Researcher: The target is the FKBP-type PPIase domain of trigger factor from Frankia alni: GDFVSLDLSAQADGKPIEGAEATGLSYEVGSGNLIEGLDEAIVGAADGESRTFTTELLAGDQAGQQAEVTATVRGVKEKELP

The starting nanobody, numbered sequentially along its chain: EVQLVESGGGLVQAGGSLGLSCSASGLTDDHYLYGWYRQAPGKQREFVARIFLVLGVRYADTVKGRFTISRDNAKNTVYLQMNSLKPEDTAVYYCSSTDSHGNPYWGQGTLVTVSS

The predicted pose of the binder on its target:
Amino acid sequence: GDFVSLDLSAQADGKPIEGAEATGLSYEVGSGNLIEGLDEAIVGAADGESRTFTTELLAGDQAGQQAEVTATVRGVKEKELP
Amino acid sequence: EVQLVESGGGLVQAGGSLGLSCSASGLTDDHYLYGWYRQAPGKQREFVARIFLVLGVRYADTVKGRFTISRDNAKNTVYLQMNSLKPEDTAVYYCSSTDSHGNPYWGQGTLVTVSS
């Protein structure tokens, strides 16, 4: 699949979650390897488009709580090869 | 420059517990994904567990329910708590991380031996 640059953030009860932010993350769409629900949320998203989904926090001080994750697509990139 | 250093390996009796840790240093970029892999003698390296931020955790089926991955974001440290150990868990355990560009990094490994 295509690689995209993603910005991610998450909130619980309207408050940002520490340790749930990523900027400029290179991600292969359809890989299924990072977060439950991420690929489904960003399928078909255009450059600059944000998609939001809910997932359970699985680590950190707030593990077990539901969080709302926002993923913003910042462009489609070709796969970088060595 | 980027270094991952595993610690906590050793000899443990079957049914026992052991905690591994991995400290990352020399990071020039954010590493959002950390993982543990293992390699027993004569076998291919296999996935054990991974953690992405505080949002994504995955385990190999063979360790689910017995192993727990966690991380301390303030210290760039990731942990693997191994409970109910079996002789088949004997392996060199490697810490890994992936930077924001998808480049993988590996530690030197720490040996875990589970005796019956």

Modeller: All the structures and outcomes here are computed, not measured.

Researcher: What does serine in place of the nanobody's Arg50, in CDR2, do?

Modeller: It is predicted to be tolerated, ranking about level with the start, which remains the current lead. Arginine lies against the target's Asn33 and hydrogen-bonds to its backbone. Serine makes no stable contact, but the nanobody's Arg58 now touches Asn33, perhaps compensating.

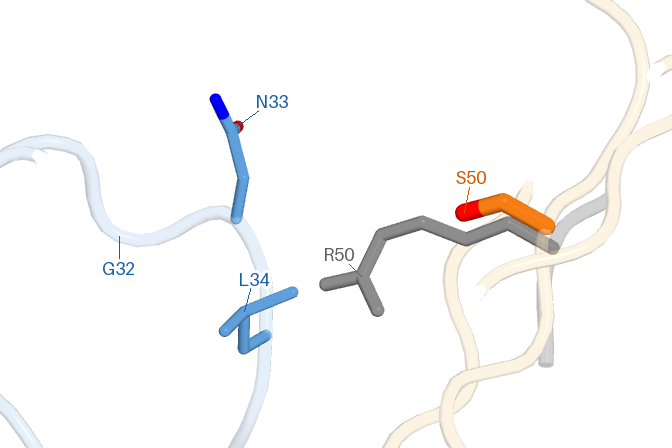
Serine in place of Arg50 near the target's Asn33 and Leu34, with the old side chain gray, the new one orange and target residues blue. In every panel, a dashed line is a polar contact in that particular model; only those that persist from model to model count as bonds in the text.

Researcher: And leucine in place of Arg50?

Modeller: The ranking is essentially unchanged, so arginine stays. Leucine trades the Asn33 contacts for nonpolar packing against the target's Leu34, apparently an even exchange.

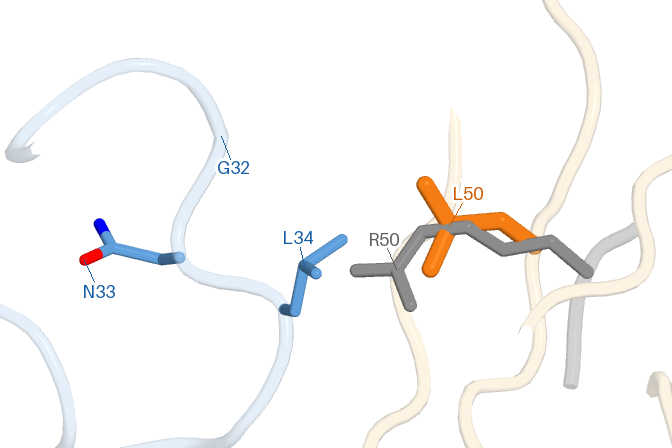
Leucine in place of Arg50, with the target's Gly32, Asn33 and Leu34.

Researcher: What about valine in place of Arg50 together with leucine in place of Val54, also in CDR2?

Modeller: That mutant ranks lower and is dropped. Val54 normally sits against the target's Gly19, Ala20 and Ala59, with backbone hydrogen bonds to Gly19 and Leu58. The mutant has no reliable pose, so contacts cannot tell us which replacement is responsible.

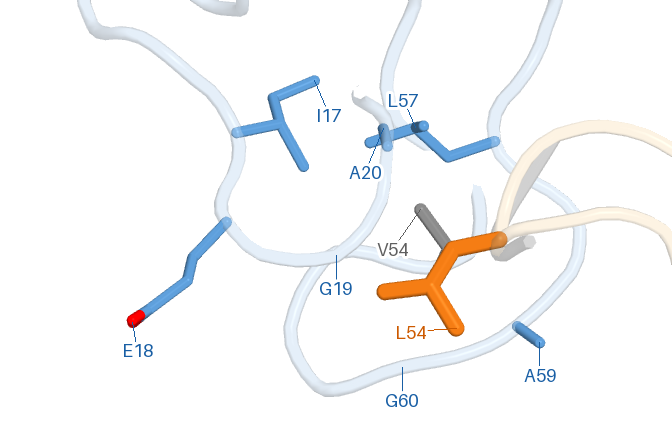
Leucine in place of Val54, near the target's Gly19, Ala20 and Ala59.

Researcher: How does valine in place of Phe52, in CDR2, fare?

Modeller: Predicted affinity decreases, so phenylalanine stays. Its ring rests on a hydrophobic cluster formed by the target's Leu8, Leu25, Leu34 and Ile35. Valine is probably too small to span it, though this mutant's placement is too uncertain to show that.

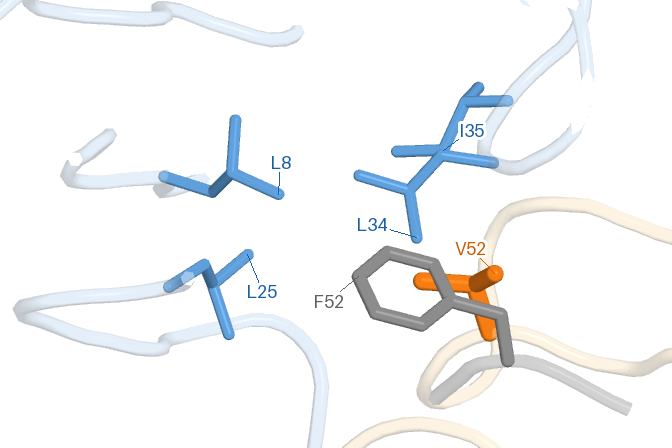
Valine in place of Phe52, with the target's Leu8, Leu25, Leu34 and Ile35.

Researcher: And aspartate in place of Arg50?

Modeller: This is predicted to be tolerated, without displacing the current lead. Aspartate reverses the charge and has no lasting contact with the target, suggesting that arginine's hold on Asn33 contributes little.

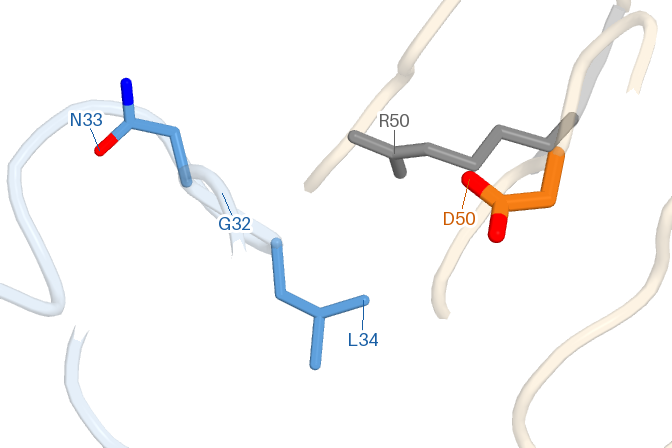
Aspartate in place of Arg50, with the target's Gly32, Asn33 and Leu34.

Researcher: In CDR3, what does arginine in place of Ser100 do?

Modeller: It is predicted to stabilize the complex, and this mutant becomes the current lead. Serine offers only a backbone hydrogen bond to the target's Ser26. Arginine keeps it and reaches along the same strand, lying over Gly24 and hydrogen-bonding to the backbone of Thr23. Glycine leaves the strand exposed, which plausibly suits a long side chain with a polar tip. The nanobody's Val54 also gains a backbone bond to the target's Ala59.

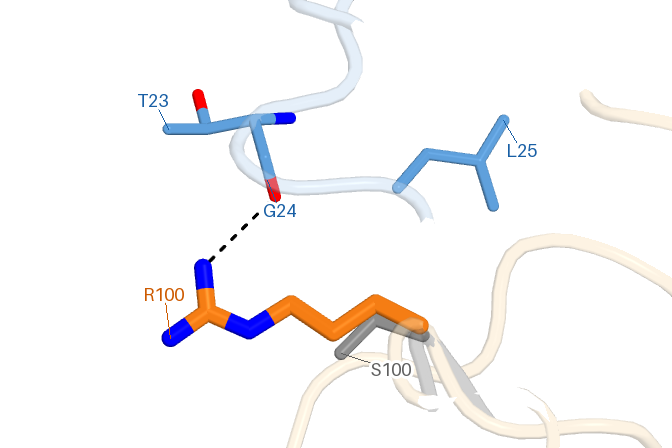
Arginine in place of Ser100, with the target's Thr23, Gly24 and Leu25.

Researcher: What about leucine in place of the nanobody's Val57, in CDR2?

Modeller: It ranks higher and joins Arg100 in the current lead. Both side chains touch the target's Leu58, and the nanobody's Leu53 loses contact with the target's Glu21, so the contacts offer no clear explanation. Leucine's extra reach may give a snugger hydrophobic fit.

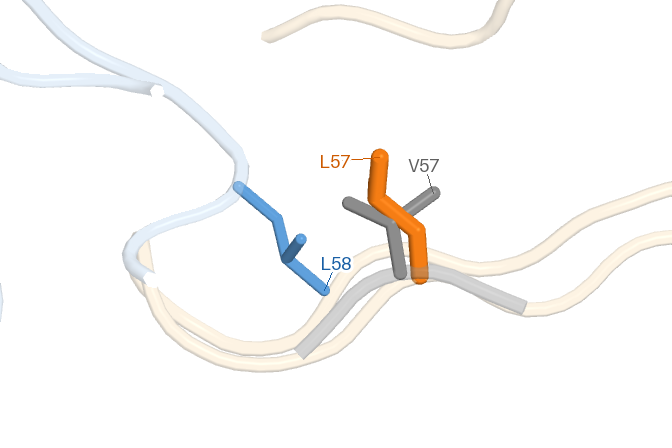
Leucine in place of Val57, beside the target's Leu58.

Researcher: Suppose we combine serine in place of Leu53, in CDR2, with leucine in place of Arg100?

Modeller: Predicted affinity decreases sharply, and neither is kept. Serine still touches the target's Ala20 and adds a hydrogen bond to the Glu18 backbone. Leu100 keeps the Ser26 bond but exchanges Thr23 and Gly24 for Leu25. The nanobody's Tyr32 also loses its hold on the target's Ala22 and Thr23. A loosened grip on that strand may be the cost, but neither replacement can be blamed alone.

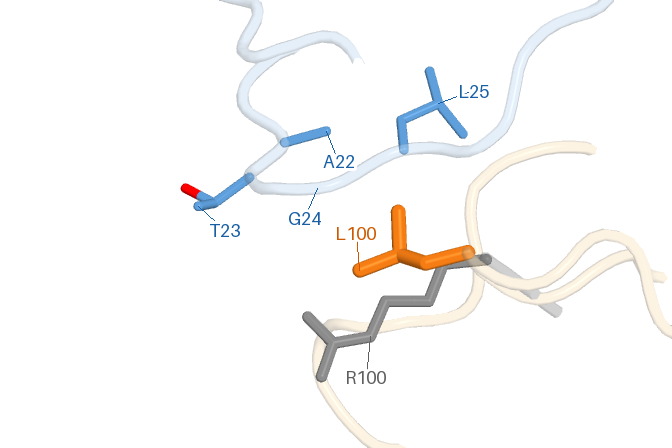
Leucine in place of Arg100, with the target's Ala22 through Leu25.

Researcher: And leucine in place of Val54 by itself?

Modeller: It is predicted to destabilize the complex, so valine stays. Leucine retains the backbone bonds to the target's Leu58 and Ala59 but loses the bond to Gly19 and the packing on Ala20. The space between these target loops seems to suit a more compact side chain.

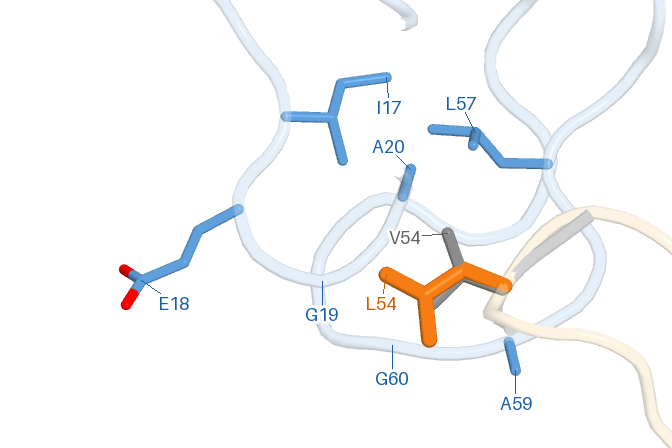
Leucine in place of Val54, with the target's Gly19, Ala20, Ala59 and Gly60.

Researcher: In CDR1, how does methionine in place of Tyr32 fare?

Modeller: It ranks far lower and is discarded. Tyrosine packs against the target's Ala22 and Leu25 and hydrogen-bonds to the Thr23 backbone, while methionine keeps only Ala22. It has neither the flat ring nor the hydroxyl, and both may matter.

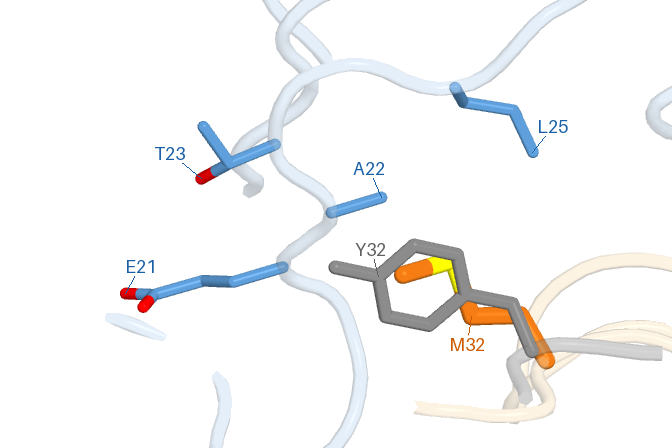
Methionine in place of Tyr32, with the target's Ala22, Thr23 and Leu25.

Researcher: What does tyrosine in place of Leu53 do?

Modeller: It is predicted to be very damaging, so leucine stays. Tyrosine touches the target's Gly19 as well as Ala20, but the nanobody's Val54 loses its packing and hydrogen bond with Gly19, and Arg50 loses its bond to the target's Asn33 backbone. The bulky ring may push its neighbour out of position.

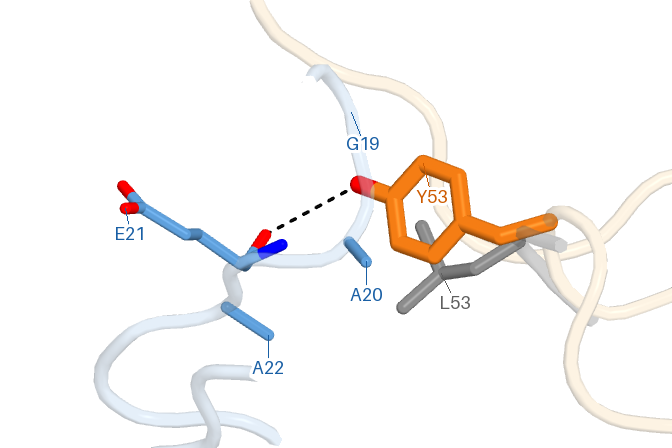
Tyrosine in place of Leu53, with the target's Gly19 through Ala22.

Researcher: And threonine in place of the nanobody's Leu33, in CDR1?

Modeller: Predicted affinity holds about steady, and the current lead stands. Leucine rests against the target's Leu34, which threonine only grazes, so that contact appears dispensable.

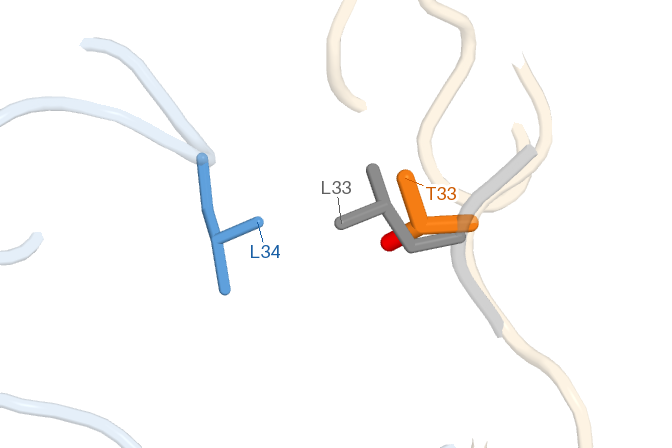
Threonine in place of Leu33, beside the target's Leu34.

Researcher: What about glutamate in place of Val54?

Modeller: The mutant ranks lower and is set aside. Glutamate gains a hydrogen bond to the target's Gly60 backbone but loses the backbone bonds to Gly19 and Ala59 and the packing on Ala20 and Ala59. Leucine gives up Ala20 too, suggesting that longer side chains fit poorly here, charged or not.

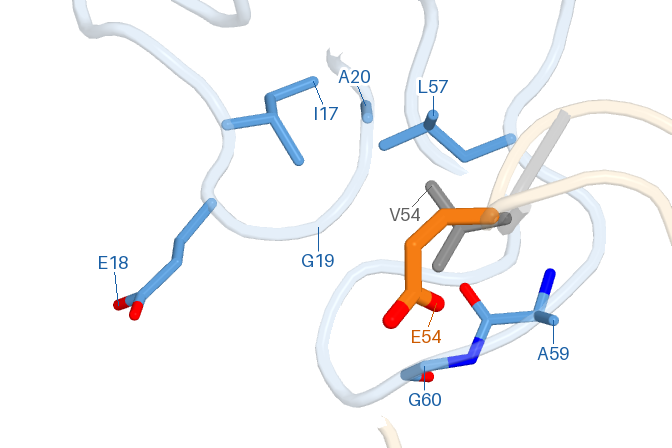
Glutamate in place of Val54, near the target's Gly19, Ala20, Ala59 and Gly60.

Researcher: How about methionine in place of Gly56, in CDR2?

Modeller: Predicted affinity decreases, so glycine stays. Glycine only skims the target's Leu34 and Leu58, whereas methionine settles against Leu34. The nanobody's Arg58 gains a bond to that residue's backbone, but its Leu33 loses Leu34 and its Arg50 loses the target's Asn33. The added bulk may displace neighbours, or the loop may need glycine's flexibility.

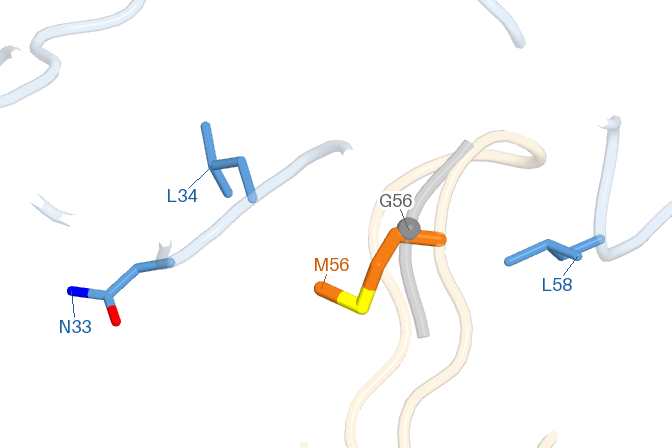
Methionine in place of Gly56, with the target's Asn33, Leu34 and Leu58.

Researcher: What does valine in place of Phe52 do in the current lead?

Modeller: It is predicted to destabilize the complex severely, and is not kept. Valine reaches only the target's Leu34, abandoning Leu8, Leu25 and Ile35. That supports the idea that this cluster needs a large hydrophobic side chain.

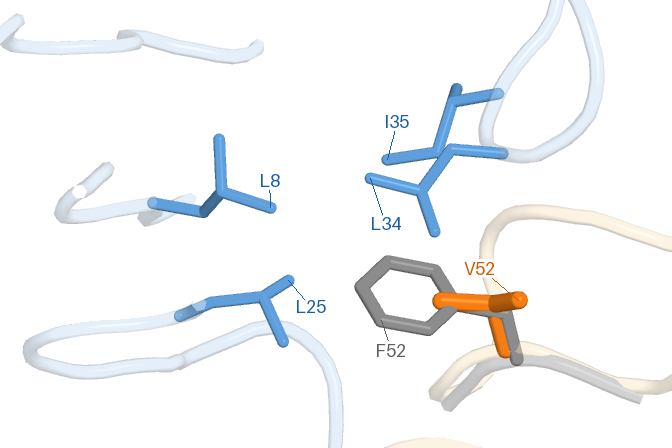
Valine in place of Phe52, near the target's Leu8, Leu25, Leu34 and Ile35.

Researcher: And proline in place of Ile51 with serine in place of Gly56, both in CDR2?

Modeller: This mutant ranks much lower and is dropped. The original residues only brush the target, Ile51 at Ala59 and Gly56 at Leu34 and Leu58, and the mutant yields no trustworthy pose. Proline removes a backbone hydrogen-bond donor and serine restricts flexibility, so either could distort CDR2.

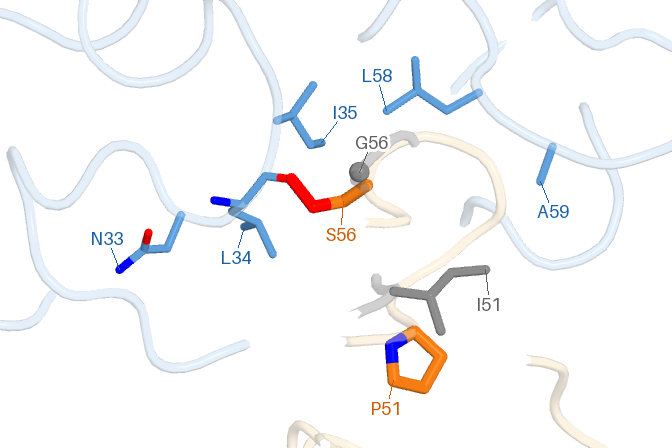
Proline in place of Ile51 and serine in place of Gly56, near the target's Leu34, Leu58 and Ala59.

Researcher: What about glutamate in place of Arg50 with asparagine in place of the nanobody's Arg58, in CDR2?

Modeller: The pair is predicted to be tolerated, with no gain, so both arginines stay. Glutamate gives up Arg50's contacts with the target's Asn33. Asparagine hydrogen-bonds to the Asn33 backbone, which Arg58 scarcely reaches. This edge of the interface again seems permissive.

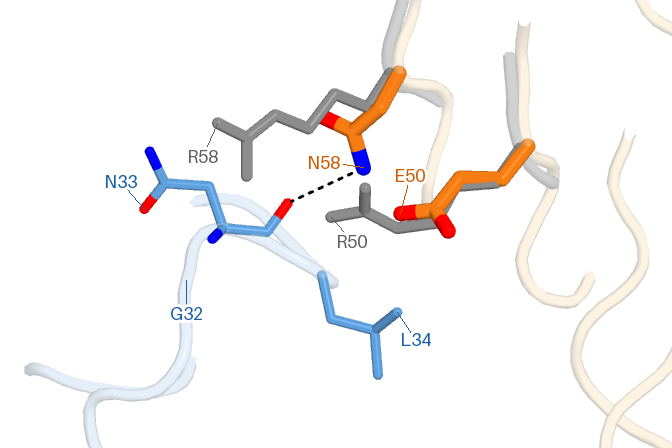
Glutamate in place of Arg50 and asparagine in place of Arg58, with the target's Gly32, Asn33 and Leu34.

Researcher: How does tyrosine in place of Leu55, in CDR2, fare alongside arginine in place of His101, in CDR3?

Modeller: Together they are predicted to be advantageous, and both enter the current lead. Leu55 touches the target's Ala20 and Ile35. Tyrosine keeps those, extends to the target's Ala10, Leu57 and Val69, and hydrogen-bonds to the Ala20 backbone. Position 101 hardly meets the target's Ser26 with either residue. The nanobody's Ile51 and Leu57 gain packing on the target's Ala59, while Leu53 loses Ala20 and Val54 loses its Gly19 bond. Tyrosine filling a hydrophobic pocket is a plausible explanation, but no mutant separates the replacements.

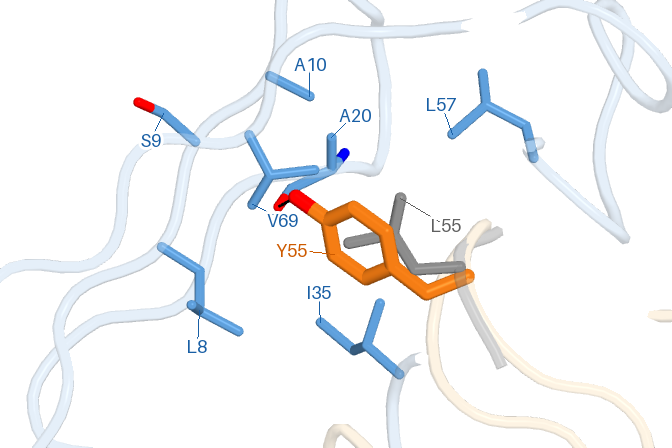
Tyrosine in place of Leu55, with the target's Ala10, Ala20, Ile35, Leu57 and Val69.

Researcher: And serine in place of Arg100, restoring the starting residue?

Modeller: Predicted affinity decreases, so arginine stays. The backbone bond to the target's Ser26 survives, but the Thr23 and Gly24 contacts disappear, which again suggests that arginine's side chain contributes.

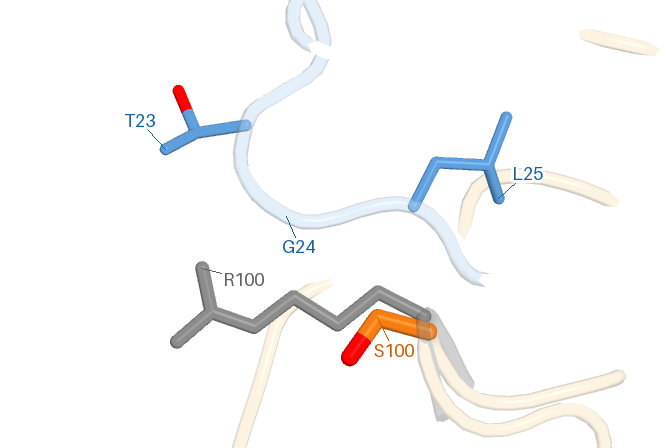
Serine in place of Arg100, with the target's Thr23, Gly24 and Leu25.

Researcher: Which design comes out best overall?

Modeller: The one carrying Tyr55, Leu57, Arg100 and Arg101. It ranks far higher than the start, with moderate confidence in its predicted interface. Its sequence is: EVQLVESGGGLVQAGGSLGLSCSASGLTDDHYLYGWYRQAPGKQREFVARIFLVYGLRYADTVKGRFTISRDNAKNTVYLQMNSLKPEDTAVYYCSSTDRRGNPYWGQGTLVTVSS

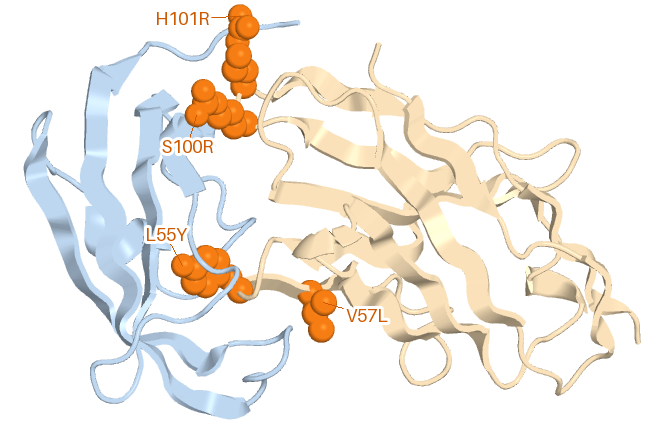
The final complex, with the target pale blue, the nanobody pale orange and side chains that differ from the start as orange spheres.

Researcher: What does this target want from a binder?

Modeller: The predictions favor a hydrophobic CDR2 flanked by hydrogen bonds to the target's backbone. The nanobody's Phe52 supplies a large ring for the target's Leu8, Leu25, Leu34 and Ile35, compact Val54 fits between the target's loops, and leucine at 57 covers the target's Leu58. Tyrosine at 55 appears to suit the pocket by the target's Ala10 and Val69, though its benefit is seen only alongside Arg101. The nanobody's Tyr32 and Arg100 hold the target strand from Ala22 to Ser26, each pairing packing with a hydrogen bond to Thr23.

Nanobody positions 50 and 33 appear forgiving. The predictions argue against shrinking Phe52, lengthening Val54, putting a bulky ring at 53, giving up Tyr32 or Arg100, and changes that may crowd or stiffen CDR2 at Ile51 and Gly56.